The target is a four helix bundle protein from Pseudomonadota.

Target sequence: MRNYRDLLAWQVSFELARLVYELTESFPKHELFGLSAQMRRAAVSIPSNLAEGAGRGGKKDFAHFVTMGRASLNELETQLLLAQALGYCELTDAMQQHIERLFALLNGLRNSLNAQRSTQNEHG

Starting minibinder sequence: MITIDDAILIMAAYDSYQFAVDSGDDDPDDGIPASYFPSPEDAKIARDPAQLERARRLLKRVLRGE

Here is the predicted structure of the unmutated complex.
Amino acid sequence: MRNYRDLLAWQVSFELARLVYELTESFPKHELFGLSAQMRRAAVSIPSNLAEGAGRGGKKDFAHFVTMGRASLNELETQLLLAQALGYCELTDAMQQHIERLFALLNGLRNSLNAQRSTQNEHG
Amino acid sequence: MITIDDAILIMAAYDSYQFAVDSGDDDPDDGIPASYFPSPEDAKIARDPAQLERARRLLKRVLRGE
């Protein structure tokens, strides 16, 4: 796929990255090159992996990049929870919904890419 | 009645299918195979143009905060 910007998972992850940049601007300045930088990197990695996977030539390669994007989302969620525990932010309902929807999109995309078979003897 | 969860799964299936068409693994003239969907109910919704459009509008509203 040449136009990765049409992927719903890309669009949602791109918006999440923008929200993380906005959120981390309020973090203490001593975290600028610490937790703030780590969270921004993890957030950017999600749409970056999706864009790279969409430029590859096969479903297996694409599914691999989707899995790497999901791993970055796990990392980001962990960092968000840590930031909240440190008192740097509160995880809003809107942010949590973005994360949950992105997990669902990434899982759906990966499962659909991996479930495709040449046979039509599916159970349902 | 389409839930947001159903809409997410349907659109993820269509994204996977569009990738497969673009990569030459599937044929756009055949329509999306049922195997892309996690359930027969989602596949049925996706084959109904009105329900598919409803799913798209629901996601646009949710994603853009409209």
């Amino acid at each position: 796929m040449r136009n990765y910007r049409d992927l719903l998972a890309w669009q949602v992850s791109f918006e999440l990255a923008r929200l993380v940049y906005e959120l981390t601007e309020s973090f203490p300045k001593h975290e600028l090159f610490g937790l703030s930088a780590q969270m921004r990197r993890a957030a950017v990695s999600i749409p970056s992996n999706l864009a790279e996977g969409a430029g590859r030539g096969g479903k297996k390669d694409f599914a691999h990049f989707v899995t790497m994007g999901r791993a970055s989302l796990n990392e980001l969620e962990t960092q968000l929870l840590l930031a909240q525990a440190l008192g740097y932010c509160e995880l809003t309902d809107a942010m949590q919904q973005h994360i949950e929807r992105l997990f669902a999109l990434l899982n759906g995309l990966r499962n659909s890419l991996n479930a495709q078979r040449s046979t039509q003897n599916e159970h349902g | 009645m389409i839930t947001i969860d159903d809409a997410i799964l349907i659109m993820a299936a269509y994204d996977s299918y569009q990738f497969a068409v673009d990569s030459g693994d599937d044929d756009p003239d055949d329509g999306i195979p049922a195997s892309y969907f996690p359930s027969p109910e989602d596949a049925k919704i996706a084959r109904d143009p009105a329900q598919l459009e409803r799913a798209r509008r629901l996601l646009k509203r949710v994603l853009r905060g409209e």

All structures and effects described here come from computational prediction, and none has been confirmed by experiment.

## Variant 1: A12E and L63K

Together, A12E and L63K are predicted to be very harmful. In the parent, A12 on binder helix 1 sits against target G108, while L63 on helix 3 meets target L8 and V12. The variant cannot be placed reliably on the target. A glutamate probably has little room against the glycine, and a lysine is a poor partner for aliphatic side chains, but either mutation could account for the loss.

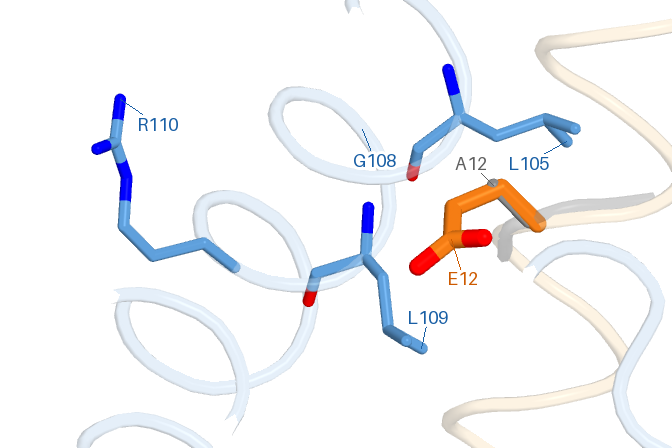
A12E, laid onto the parent's pose near target L105, G108 and L109, with the old side chain in gray, the new one in orange and target residues in blue. In every panel, a dashed line is a polar contact in that particular model; some don't hold up in repeat predictions, and the text doesn't count them.

## Variant 2: A20Q and Y36N

The variant carrying A20Q and Y36N is a poorer predicted binder. Binder A20, on helix 1, only grazes target K59, and the loop residue Y36 hydrogen-bonds through its backbone to target S112. No dependable pose emerges for the variant. Asparagine could in principle keep a backbone bond, so the cost may lie in the missing aromatic ring or in the added bulk at position 20.

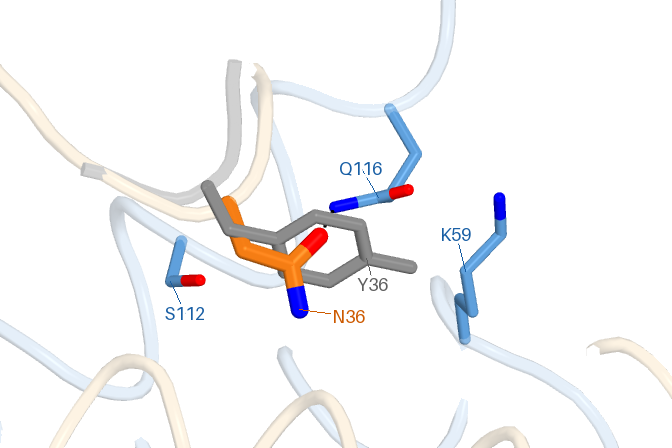
Y36N, with target K59, S112 and Q116.

## Variant 3: D15I

D15I brings a large predicted loss. The parent's aspartate, on helix 1, lies against target L7 and hydrogen-bonds to the backbone of target L8. An isoleucine side chain cannot make that bond, and the variant's placement becomes uncertain. Despite the leucines around it, this spot seems to need a polar partner for the target's main chain.

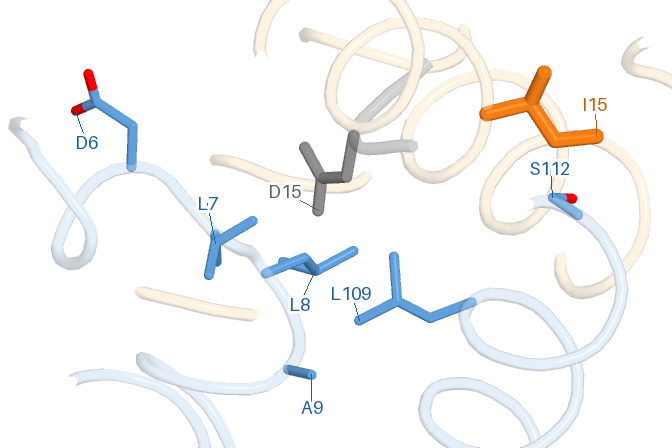
D15I, laid onto the parent's pose beside target L7, L8 and A9.

## Variant 4: M11W and F19L

Combining M11W with F19L is computed to be unfavorable. Both sit on binder helix 1, where M11 touches target L8 and F19 nestles among target M1, A54, G58, K59 and F62. Leucine may fill that pocket less well than a phenyl ring, or tryptophan may be awkward at position 11. With no trustworthy pose, this variant alone cannot distinguish the two.

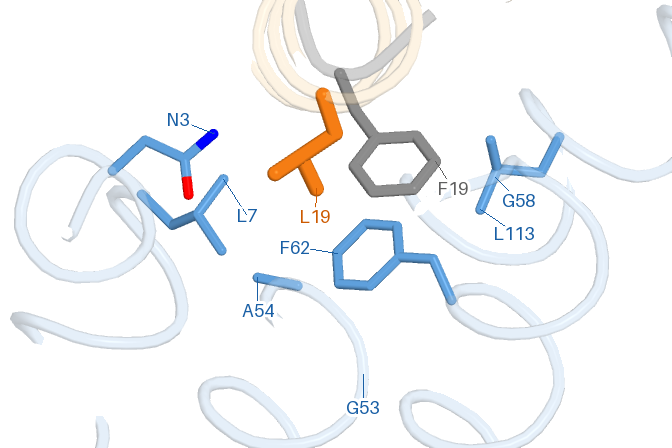
F19L, with target A54, G58, F62 and L113.

## Variant 5: D15V

D15V is expected to reduce affinity sharply. Valine is smaller than isoleucine, yet the binder again finds no convincing position on the target. Both side chains lack the aspartate's ability to hydrogen-bond to the backbone of target L8, which suggests that the missing polar group matters more than size.

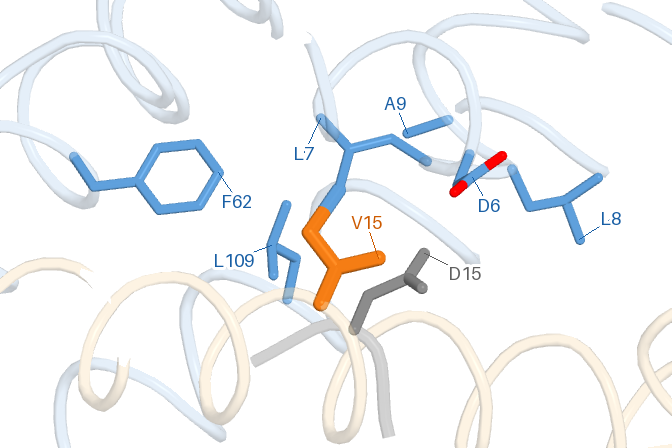
D15V, with target L7, L8, A9 and L109.

## Variant 6: D15K and L63A

The pair D15K and L63A is computed to be strongly unfavorable. Lysine reverses the charge at binder position 15 and cannot accept a hydrogen bond from a backbone amide. Alanine at 63 removes most of the side chain that reaches target L8 and V12. The pose is unresolved and the effects cannot be separated, though the result agrees with the other replacements of D15.

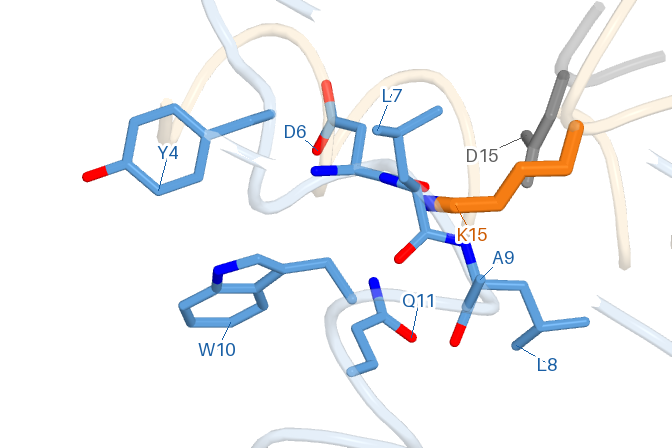
D15K, laid onto the parent's pose near target D6, L7, L8 and A9.

## Variant 7: S35K and K44E

S35K with K44E is a predicted loss. Binder S35, in a loop, brushes target A115 and Q116, whereas the lysine finds no lasting partner. Position 44, on helix 2, has none before or after. Elsewhere, binder D15 gains contacts with target L8 and L109 and a bond to the A9 backbone, while binder S16 loses its hold on target L109 and S112. Helix 1 seems to settle differently, though the contacts do not show why.

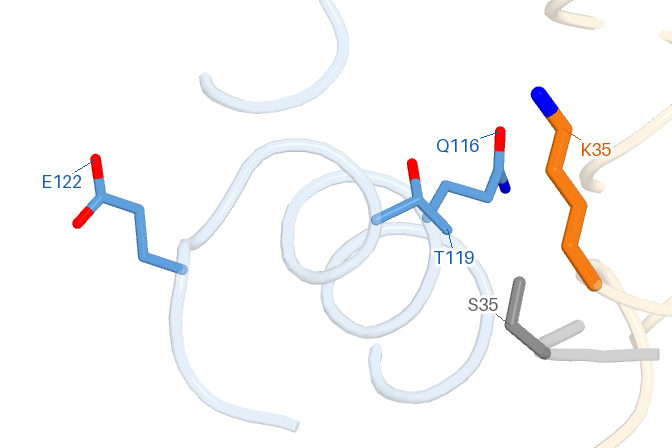
S35K, with target Q116, T119 and E122.

## Variant 8: D22S and D26L

Introducing D22S and D26L is predicted to be harmful. In the parent, D22 on helix 1 rests against target M1, and D26 in the following loop has no consistent partner. The variant's pose is too uncertain to interpret. Removing two negative charges may weaken attraction to nearby basic target residues such as K59, but neither mutation is isolated here.

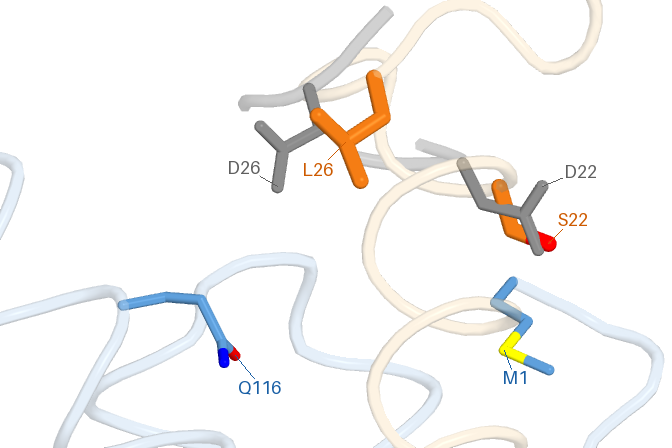
D22S and D26L, with target M1 and Q116.

## Variant 9: F19D

F19D makes a much poorer predicted binder. The parent's ring occupies the pocket lined by target M1, A54, G58, K59 and F62, and with aspartate there the complex is no longer well defined. A short, charged side chain would leave this largely nonpolar space unfilled and would be costly to remove from water.

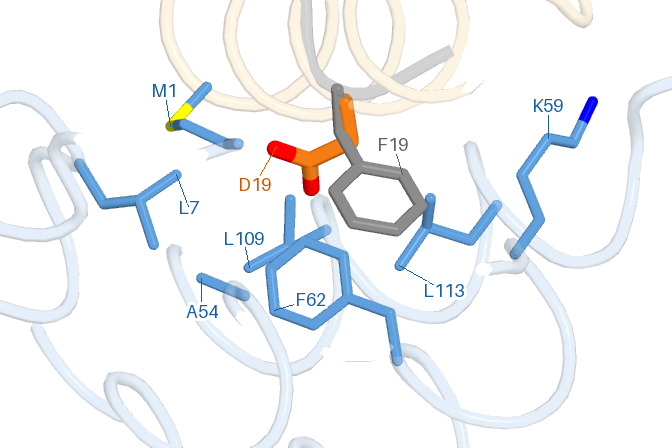
F19D, laid onto the parent's pose among target M1, A54, K59 and F62.

## Variant 10: S16A

S16A brings a large predicted gain. The serine, on binder helix 1, hydrogen-bonds to the backbone of target L109 and lies against S112 and L113. Alanine gives up the bond and keeps the packing. A carbonyl within a helix usually has a partner already, so the hydroxyl may add little, and a methyl group probably suits the neighboring leucines better. This variant becomes the parent.

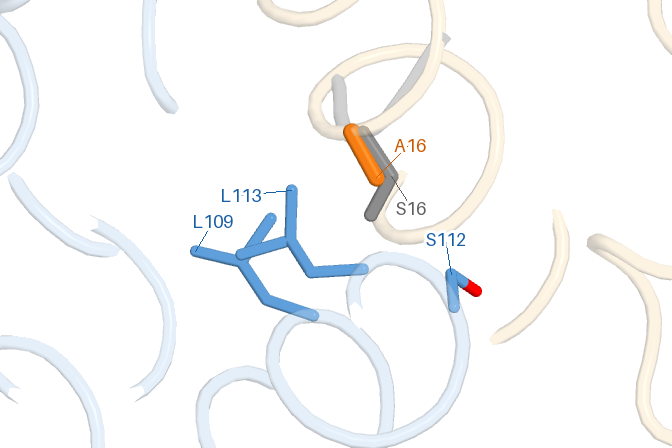
S16A, with target L109, S112 and L113.

## Variant 11: A13K

On the new parent, A13K is predicted to be very harmful. Alanine and lysine alike make only glancing contact with target S112 from this helix 1 position. Farther away, binder A20, D25 and Y36 all lose interactions with target K59, while binder D15 gains a bond to the target A9 backbone and Y36 picks up target Q116. The long, charged side chain may act indirectly, by changing how the helix and loop sit.

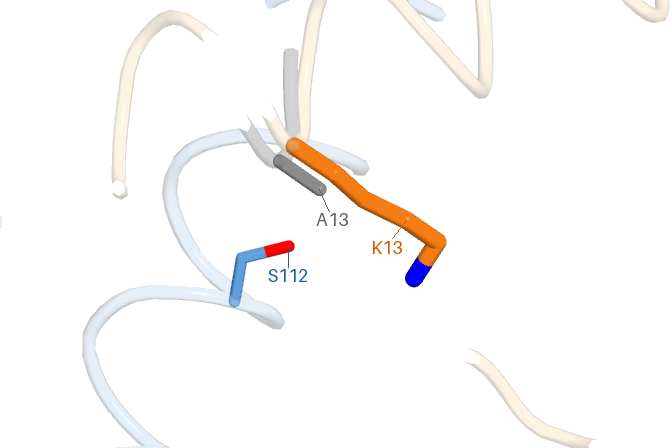
A13K, with target S112.

## Variant 12: D25E and R64L

D25E and R64L together are expected to enhance affinity. In the binder's loop, glutamate keeps the aspartate's packing and hydrogen bond to the backbone of target K59, and also reaches G58. On helix 3, leucine trades the arginine's hydrogen bond to target Q11 for packing against Q11 and V12. Either added contact could explain the gain, and both mutations join S16A in the parent.

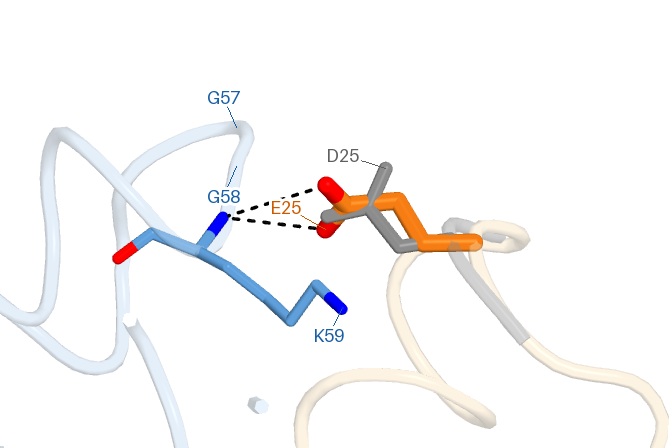
D25E, with target G57, G58 and K59.

## Variant 13: F19Q

F19Q is computed to be unfavorable. Where phenylalanine spans target A54, G58, K59 and F62, glutamine retains only F62. New contacts from binder D15 to target L8 and A9, and from binder S35 to target Q116, apparently do not compensate. The loss is milder than for aspartate on the earlier parent, perhaps because a longer, neutral side chain is easier to bury.

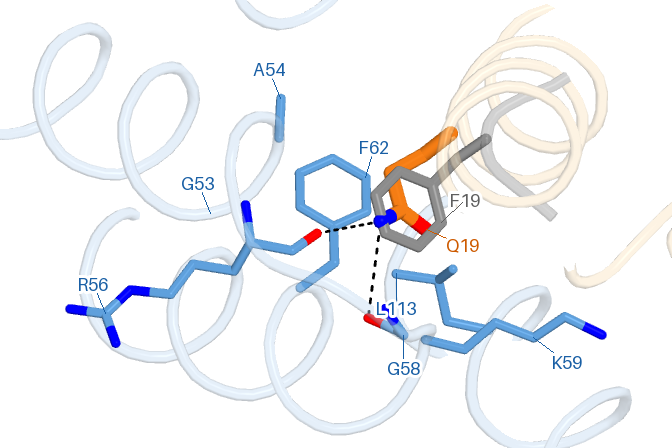
F19Q, with target A54, G58, K59 and F62.

## Variant 14: M11W

On its own, M11W is predicted to be harmless, with no clear gain either. Methionine lies against target L8, which the larger tryptophan only skims, so close packing here seems dispensable. This points to F19L as the likelier cause of the loss in variant 4, although the parent was different then. M11 is retained.

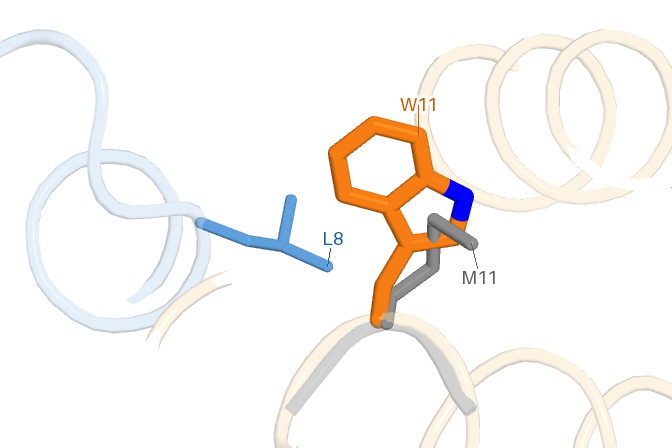
M11W, with target L8.

## Variant 15: A13Y and F19D

A13Y combined with F19D gives a large predicted loss. The tyrosine reaches target G108 and S112, while the aspartate keeps target A54 and F62 but lets go of G58 and K59. Binder A16 loses target S112, and binder A20 loses target K59. In the binder's loop, E25 exchanges its bond to the K59 backbone for a salt bridge, and Y36 meets target Q116. F19D was already very unfavorable alone, so the tyrosine's share is unknown.

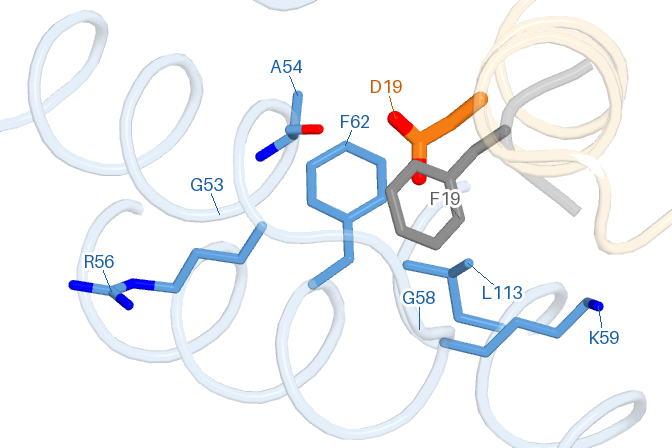
F19D, with target A54, G58, K59 and F62.

## Variant 16: D22G

D22G leaves predicted binding essentially unchanged. In this parent the aspartate makes only marginal contact with target M1, and glycine makes no persistent contact at all. The side chain therefore seems to contribute little, which hints that D26L was the costlier mutation in variant 8, though serine at 22 is never tested alone. The parent keeps D22.

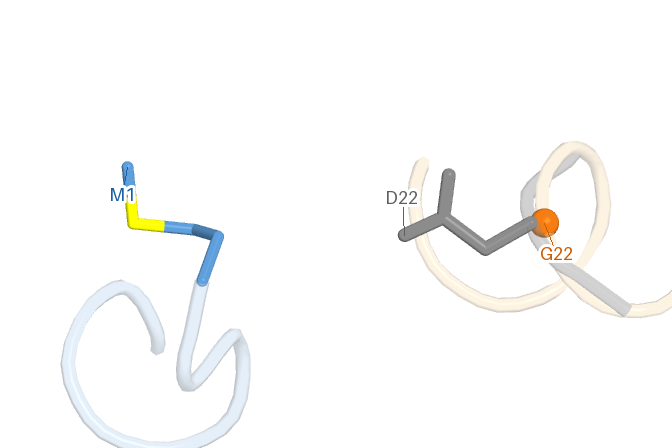
D22G, with target M1.

## Variant 17: A13G

A13G is predicted to be helpful. Glycine, like alanine, only grazes target S112, so the contacts do not explain the gain. Glycine normally costs a helix some stability, but here dropping the methyl group may let the surroundings fit more closely, which would also agree with the loss for lysine. The mutation is carried forward.

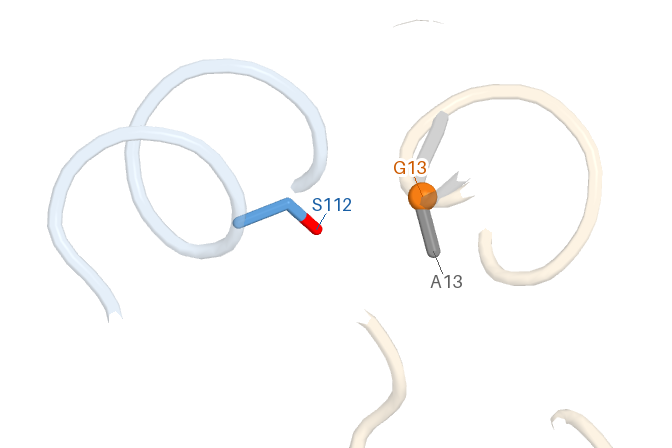
A13G, with target S112.

## The best design

Variant 17 ranks highest, carrying A13G, S16A, D25E and R64L. It is a far better predicted binder than the start, and its interface is modelled with confidence.

Final sequence: MITIDDAILIMAGYDAYQFAVDSGEDDPDDGIPASYFPSPEDAKIARDPAQLERARRLLKRVLLGE

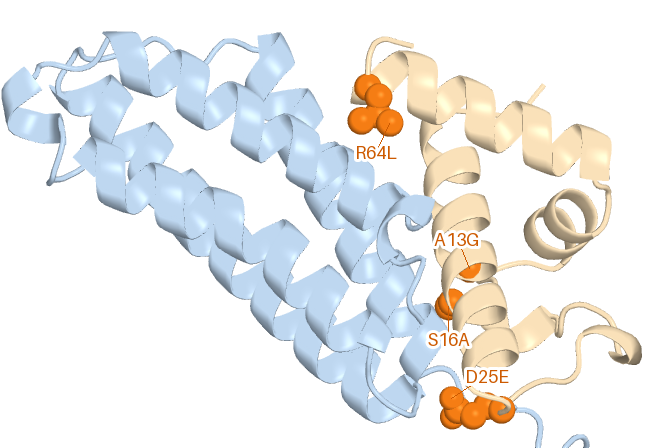
The final complex, with the target in pale blue, the binder in pale orange and the side chains that differ from the start as orange spheres.

## What this target wants

The predictions favor a binder anchored by two residues on helix 1. Position 15 does best with aspartate, which bonds to the backbone of target L8, and position 19 with phenylalanine, which fills the pocket around target A54, G58, K59 and F62. Between them, small side chains are preferred: alanine at 12 against target G108 and L109, glycine at 13, and alanine at 16 against target S112 and L113. Binder I8, never varied, extends this face to target R101, A104 and L105.

Around that core, the best model has binder E25 and Y36 engaging target K59, and binder D26 forming a salt bridge with target R117. Binder leucines 59, 63 and 64 cover the patch around target L8, Q11 and V12. These preferences are less certain, because the positions were changed only in pairs or, for L59, not at all. Positions 11 and 22 each tolerate the single mutation tried.

The predictions argue against aliphatic residues at 15, polar or charged residues at 19, serine at 16 and lysine at 13. More tentatively, they also disfavor a charge at 12 or 63, where the binder meets nonpolar parts of the target.